# Designing an antibody against a DUF2442 domain-containing protein

This site on a DUF2442 domain-containing protein from Pseudomonadota poses a mixed chemical problem: aromatic and aliphatic side chains lie beside an acidic strand. A binder has to cover nonpolar surface while supplying partners for any charges and backbone groups it shields from water.

The target sequence is: MTISATEVRFDPDTMWVHLADGRILGVPLAWFPRLNTAGPEDLAQVQITPYGLHWDTLDEDISVPALLAEVPKLAAE

The starting antibody Fv is: VH: QVQLVQSGAEVKKPGSSVKVSCKASGYIFDDFSISWVRQAPGQGLEWIGGIYPLKDKTNYNAKFQGRVTITVDKSTTTAYMELSSLRSEDTAVYFCARNFGSASAYIMLVWGQGTTVTVSS VL: DIQMTQSPSSLSASVGDRVTITCKASQSISSHLAWYQQKPGKAPKFLIYAASFLGSGVPDRFSGSGSGTDFTLTISSLQPEDFATYFCQQSGILPVTFGQGTKLEIK

This is the structural model for those sequences.
């Protein structure tokens, strides 16, 4: 039941989360204050973990299963 | 469907503690933060704090730091808020709410029905 | 803490009216503002996040705008079910803070 992320890429206003089943989620950065206020170098420090997406310097954690539940209509595959 | 069901009304004396429960269902409990918010009679909303169960990560409003403890029981998908050293100004309706799936994005998407806590002599 | 100030504190309007409620933050919160509707005796109901994004199932007569310190909630044509108290909330900087509310009453 758990789908993991395989790659994360960033546009100026969007985080693109690639999933293990081939889907790509387009997630507005404005949904997450700590991501939206961060510079590109800090955003690029994302770690894909068993729990989801993690940023050490931003002290943020985002659940990939939760993104799937909340962003069904924004998938960009 | 996502549902948050809170424990019943409480009447407390000053100086005591109250622990309110919030039973969650209809979603993967660990993946979404829960906030606690209160509303005194005829007043606005005040954020108490939140918890992200997956990482057991809490954030508290400094106004309540030292008097509030927010916890979860993942096995029963239940969140708890305990407020100690109660005063009459703590009389309010206490709400739990499910947020986005991040440790810090506190946007309250689904709310519990509220728990009335009355603090009186 | 960030102070959120709503204007007006209350207003009276008729069904079919266009209504605008404003929310001002004491410092910039970028676009990290949400709007909620609350009816007496009920929990708040989520309407808008990130200043302008409608929640699922929220009627499109509701809209939000703004960035920085000044934000607006607009109801383009009031319906009987829209008479309630409306709150803004910032989540850009902890602690989360709410505006004092705007009570929208029937005229």
């Amino acid at each position: 039941m758990t789908i993991s992320a395989t790659e994360v890429r960033f546009d100026p206003d969007t985080m693109w989360v690639h999933l293990a089943d081939g889907r790509i989620l387009g997630v507005p950065l404005a949904w997450f204050p700590r991501l939206n206020t961060a510079g590109p170098e800090d955003l690029a420090q994302v770690q894909i973990t068993p729990y989801g997406l993690h940023w050490d310097t931003l002290d943020e954690d985002i659940s990939v299963p939760a993104l799937l539940a909340e962003v069904p209509k924004l998938a960009a595959e | 469907q996502v549902q948050l069901v809170q424990s019943g009304a409480e009447v407390k004396k000053p100086g005591s503690s109250v622990k309110v429960s919030c039973k969650a269902s209809g979603y993967i409990f660990d993946d979404f933060s829960i906030s606690w918010v209160r509303q005194a009679p005829g007043q606005g909303l005040e954020w108490i704090g939140g918890i992200y169960p997956l990482k057991d990560k809490t954030n508290y409003n400094a106004k309540f730091q030292g008097r509030v403890t927010i916890t979860v029981d993942k096995s029963t998908t239940t969140a708890y808020m305990e407020l100690s050293s109660l005063r009459s100004e703590d009389t309010a309706v206490y709400f739990c709410a499910r947020n986005f799936g991040s440790a810090s994005a506190y946007i309250m998407l689904v709310w519990g029905q509220g728990t009335t806590v009355t603090v009186s002599s | 803490d960030i102070q959120m100030t709503q204007s007006p504190s209350s207003l009276s309007a008729s069904v079919g009216d266009r209504v605008t409620i404003t929310c001002k933050a004491s410092q910039s919160i970028s676009s990290h503002l949400a709007w909620y509707q609350q009816k007496p005796g009920k929990a708040p109901k989520f309407l808008i996040y990130a200043a302008s994004f409608l929640g699922s199932g929220v009627p499109d007569r509701f809209s939000g705008s703004g960035s920085g310190t000044d934000f607006t909630l607009t109801i383009s044509s009031l319906q009987p079910e829209d008479f309630a108290t409306y709150f803004c909330q910032q989540s850009g900087i902890l602690p989360v803070t709410f505006g004092q509310g705007t009570k929208l009453e029937i005229k």

All structures and effects on binding here are computed predictions, not laboratory measurements. HC and LC mark the antibody's heavy and light chains, each numbered sequentially. Every variant is made from the incumbent, the best design so far, and compared with it.

## CDR-H3 and its neighbors

The variant with HC F32S, S102P and L109T comes out far behind in the prediction. In the incumbent, HC Phe32 rests against target Ala66 and Glu70, HC Leu109 also meets Glu70, and HC Ser102 touches target Phe32 and hydrogen-bonds to Glu60. Proline cannot donate that bond, but the variant has no reliable modelled pose, so the cause is uncertain.

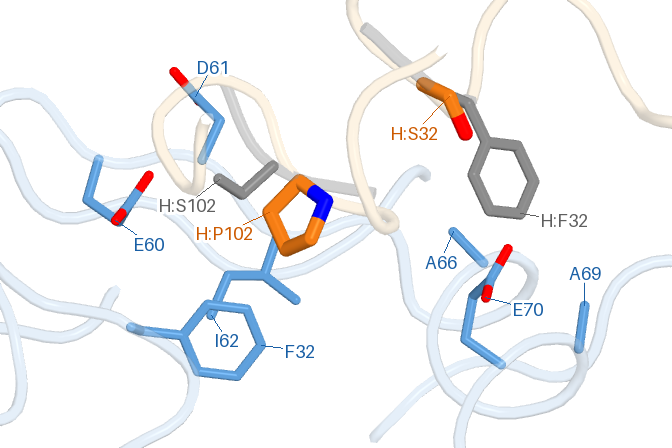
HC S102P and F32S are shown with old side chains in gray, new ones in orange, and target residues, including Phe32, Glu60 and Glu70, in blue. Dashes in these pictures mark polar contacts in a single prediction; the description keeps to bonds found in a majority of the models.

Combining HC A105K with LC S30T and S91V is predicted to weaken binding greatly. HC Ala105 originally sits against target Phe32, while the two LC serines graze target Asn36 and Pro33. The new complex cannot be placed with confidence, though a long, charged lysine plausibly suits that aromatic neighbor poorly.

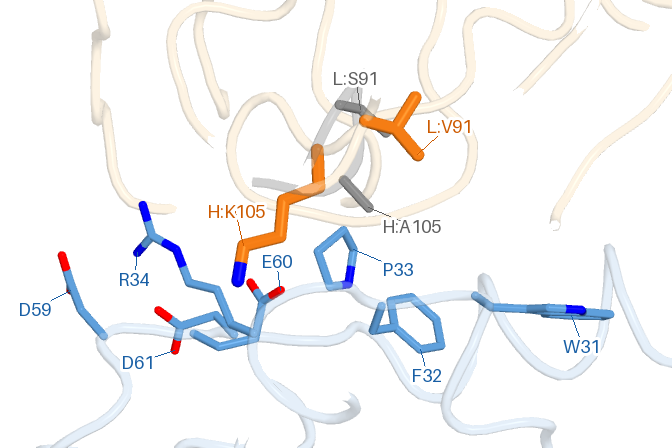
HC A105K and LC S91V are overlaid on the incumbent's pose near target Phe32, Pro33 and Glu60.

With HC F32R, F100M and A103N, predicted affinity is lower. The edits remove two rings, including that of HC Phe100 against target Trp31, and enlarge HC Ala103, whose backbone bonds to target Glu60 and Asp61. No dependable pose shows which change matters.

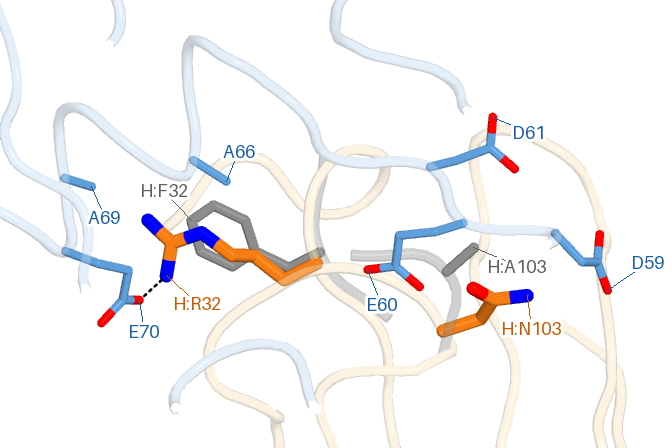
HC F32R and A103N appear with target Glu60, Asp61, Ala66 and Glu70.

HC D31Y with S104N leaves predicted affinity about the same. In CDR-H1, HC Tyr31 keeps the aspartate's contacts with target Ser63 and Pro65 and adds Tyr51. HC Asn104 bonds to target Glu60, as serine does, and also to Arg34 and the Asp59 backbone. Meanwhile, HC Phe32 loses target Glu70. New contacts do not automatically make a better design.

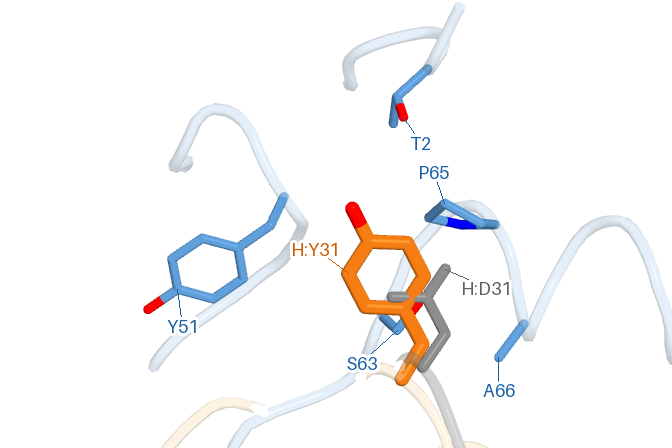
HC D31Y is shown beside target Tyr51, Ser63 and Pro65.

The modelled interface deteriorates sharply with HC G101N, HC S102H and LC H32Y. In the incumbent, HC Gly101 shares a backbone hydrogen bond with target Ser63, and LC His32 bonds to target Asn36 and the Ala30 backbone. All three replacements are larger, so crowding is possible, but no trustworthy pose confirms it.

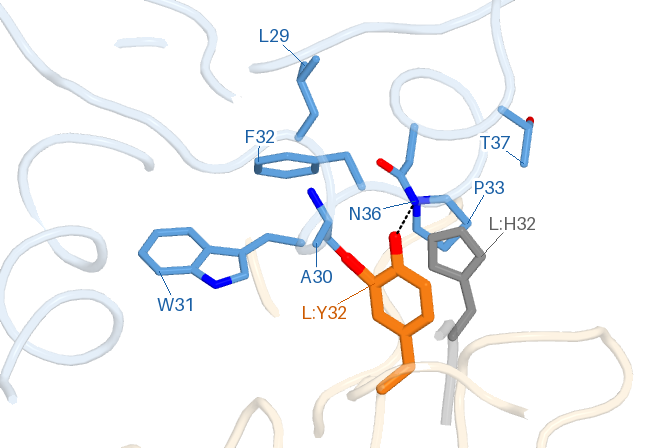
LC H32Y is drawn near target Ala30, Pro33 and Asn36.

HC F32I and L109N with LC S30H come out roughly level in the prediction. HC Ile32 meets target Ser63 instead of Ala66 and Glu70, and LC His30 only brushes target Thr37. HC Asn109 replaces packing against target Glu70 with a hydrogen bond, while HC Arg98 loses its salt bridge to that residue. Gains and losses may cancel.

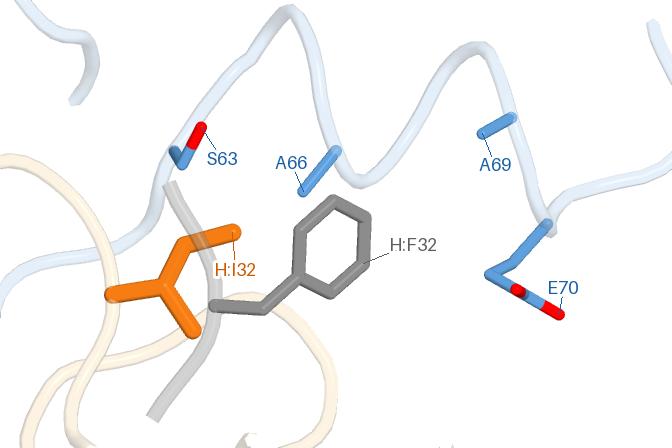
HC F32I appears with target Ser63, Ala66 and Glu70.

Predicted affinity is much lower with HC S102P and S104V. Both serines hydrogen-bond to target Glu60, and neither replacement side chain can. The pose is unresolved, but a carboxylate deprived of partners is a reasonable suspect, as is proline's constraint on the loop.

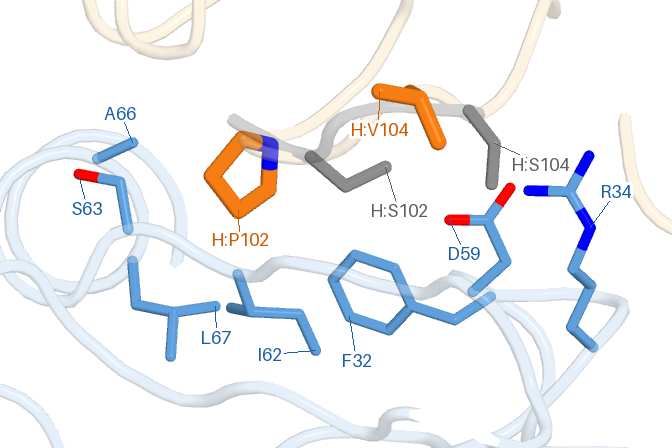
HC S102P and S104V are shown near target Phe32, Arg34, Asp59 and Ile62.

HC F32Y, R98N and G101I together are predicted to weaken binding. They remove the charge that pairs HC Arg98 with target Glu70, add a hydroxyl to the ring beside that glutamate, and put a branched residue next to target Ser63. No credible pose emerges to help separate these effects. The starting design remains the incumbent.

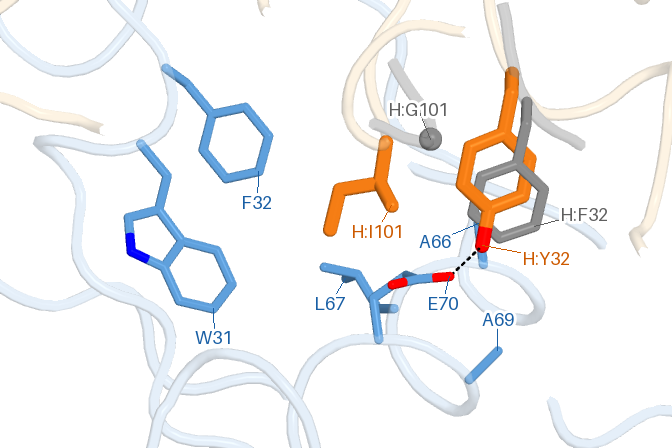
HC G101I and F32Y are drawn with target Ala66, Leu67 and Glu70.

## The helical surfaces beside the strand

HC G101P with LC S91Y comes out ahead in the prediction and becomes the incumbent. HC Pro101 keeps the backbone bond to target Ser63 and adds packing against Ala66 and Leu67. In CDR-L3, LC Tyr91 lies against target Pro33, which serine hardly reaches. This nonpolar coverage may outweigh losses such as the bond from HC Ser102 to target Glu60, though neither edit is tested alone.

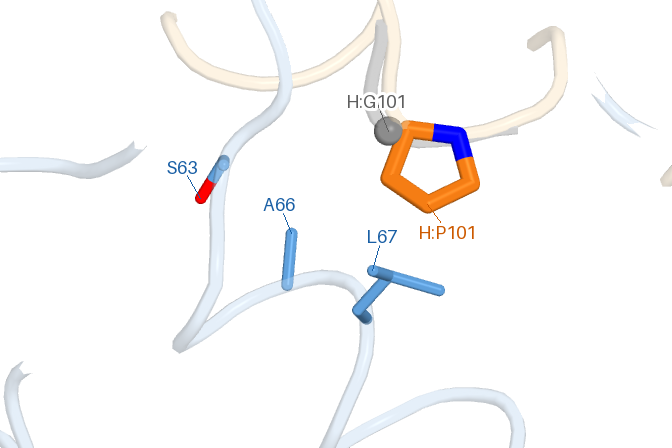
HC G101P is shown with target Ser63, Ala66 and Leu67.

Adding HC F32R and A103H makes the modelled interface deteriorate greatly. HC Arg32 retains the phenylalanine's contacts and gains a salt bridge to target Glu70. HC His103 keeps the alanine's backbone bonds and also reaches target Asp59. HC Pro101 loses its bond to target Ser63, but the contacts do not readily explain so large a setback.

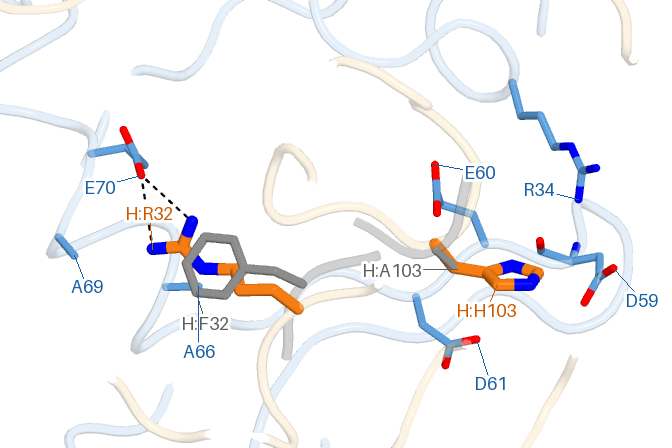
HC A103H and F32R appear near target Asp59, Asp61, Ala66 and Glu70.

The variant carrying HC L109F and LC Y91W falls behind in the prediction. HC Phe109 reaches target Val71, whereas the incumbent's leucine has no stable contact. LC Trp91 covers target Pro33 as tyrosine does. Elsewhere, LC Phe53 loses target Pro28, suggesting that the extra bulk may shift the fit.

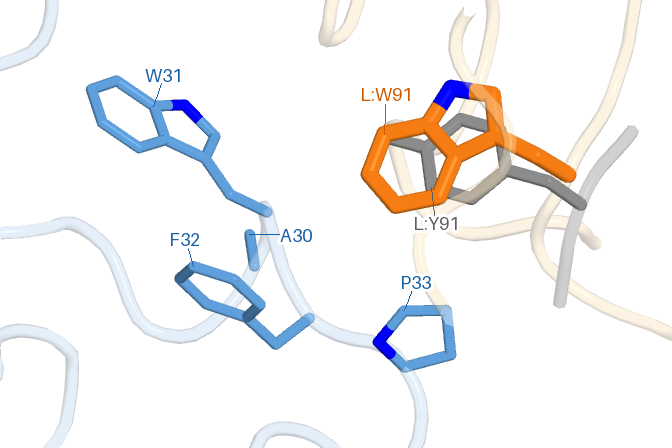
LC Y91W is drawn beside target Ala30, Trp31, Phe32 and Pro33.

## The acidic strand and its aromatic flank

The modelled interface improves with HC S102G, A103S and S104N, and all three carry forward. HC Gly102 gives up the serine's packing against target Phe32 and Ile62. HC Ser103 adds a hydrogen bond to the target Asp61 backbone, and HC Asn104 adds one to the target Asp59 backbone while keeping Glu60. Since HC S104N also appears in a level variant, any benefit from it may depend on its neighbors.

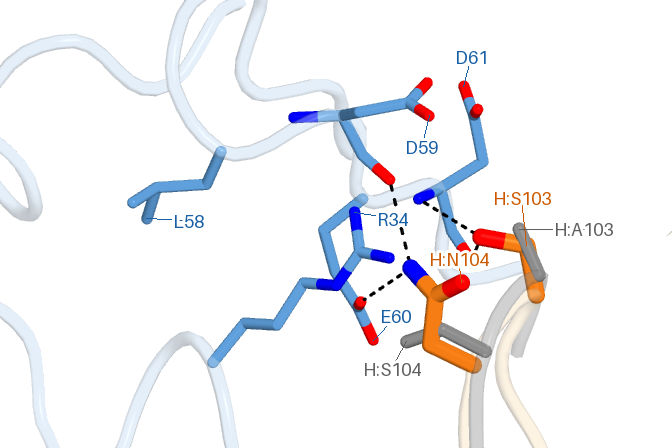
HC S104N and A103S are shown with target Arg34, Asp59, Glu60 and Asp61.

HC L54E with A105V is predicted to strengthen binding, giving a new incumbent. At HC position 54, in CDR-H2, neither residue holds a steady contact at this stage. HC Val105 meets target Phe32 as alanine does, perhaps filling the space better. HC Lys57 also gains a salt bridge to target Asp61 and no longer sits close to the like-charged Arg34, so the benefit may be partly indirect.

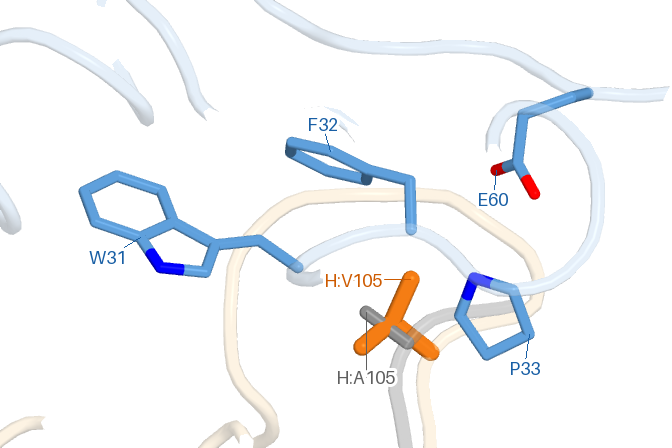
HC A105V appears with target Trp31, Phe32, Pro33 and Glu60.

Predicted affinity is far lower with HC P101E and LC Y91F. HC Glu101 keeps the proline's contacts with target Ala66 and Leu67, adds Phe32 and Ile62, and bonds to the Ser63 backbone. Placing a charge among these nonpolar groups is probably costly. LC Phe91 still covers target Pro33, and HC Lys57 loses its bridge to target Asp61. Neither edit can be blamed alone.

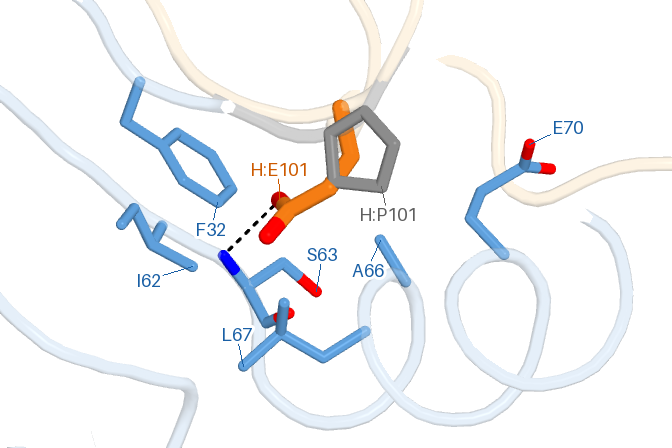
HC P101E is drawn among target Phe32, Ile62, Ser63, Ala66 and Leu67.

## The light-chain rim

LC S31V with F53I leaves the prediction essentially unchanged, and the incumbent stays. LC position 31 only skims target Ala30 with either side chain. In CDR-L2, LC Phe53 lies against target Pro28 and Trp31, while isoleucine merely grazes Trp31, so that packing appears dispensable.

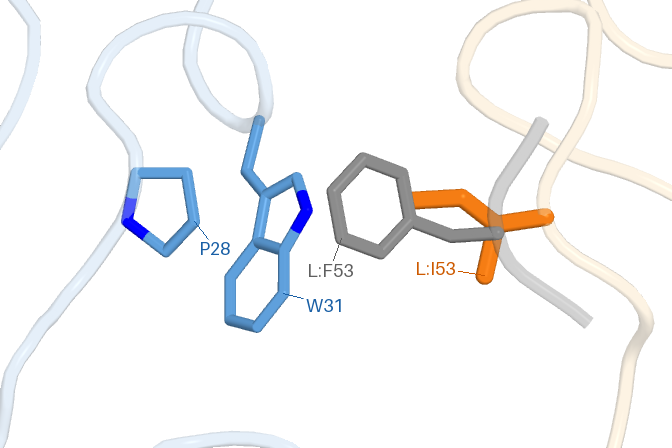
LC F53I is shown beside target Pro28 and Trp31.

HC F32S with LC H32F and F53I comes out far behind in the prediction. HC Ser32 and LC Ile53 make no lasting contacts, and LC Tyr49 loses target Trp31. LC Phe32 keeps the histidine's packing but cannot hydrogen-bond to target Asn36. Because LC F53I is tolerated in the preceding variant, the other two edits are the likelier causes.

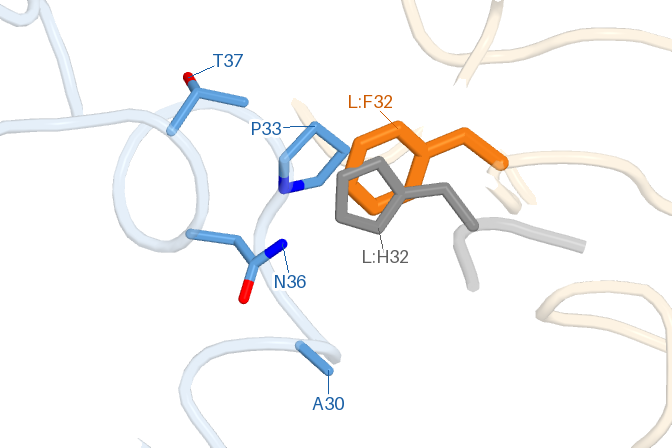
LC H32F appears with target Ala30, Pro33, Asn36 and Thr37.

## The whole interface

The best design carries HC L54E, G101P, S102G, A103S, S104N and A105V, plus LC S91Y. It comes out far ahead of the start in the prediction, with a confidently modelled interface.

Its sequence is: VH: QVQLVQSGAEVKKPGSSVKVSCKASGYIFDDFSISWVRQAPGQGLEWIGGIYPEKDKTNYNAKFQGRVTITVDKSTTTAYMELSSLRSEDTAVYFCARNFPGSNVYIMLVWGQGTTVTVSS VL: DIQMTQSPSSLSASVGDRVTITCKASQSISSHLAWYQQKPGKAPKFLIYAASFLGSGVPDRFSGSGSGTDFTLTISSLQPEDFATYFCQQYGILPVTFGQGTKLEIK

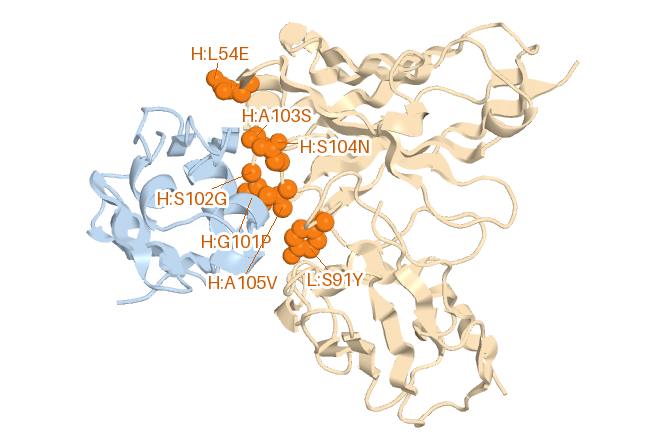
The final complex shows the target in pale blue and the binder in pale orange, with side chains that differ from the start as orange spheres.

The predictions favor a CDR-H3 that matches both chemistries of the site, although grouped edits make each single-position preference an inference. Nonpolar HC Phe100, Pro101 and Val105 cover target Trp31, Phe32, Ala66 and Leu67. A small residue at HC position 102 leads into compact, polar HC Ser103 and Asn104, which hydrogen-bond along target Asp59, Glu60 and Asp61.

Around this loop, the favored design keeps positive HC Lys55 and Lys57 by the acidic strand and HC Arg98 by target Glu70. It also has a hydrophobic side chain at HC position 32, LC Tyr91 against target Pro33, and LC His32 bonded to target Asn36.

The predictions disfavor variants that put charge at HC positions 32, 101 or 105, proline at HC position 102, or bulk at HC positions 102 and 103. They also disfavor those that remove side-chain hydrogen bonding at HC position 104 or LC position 32.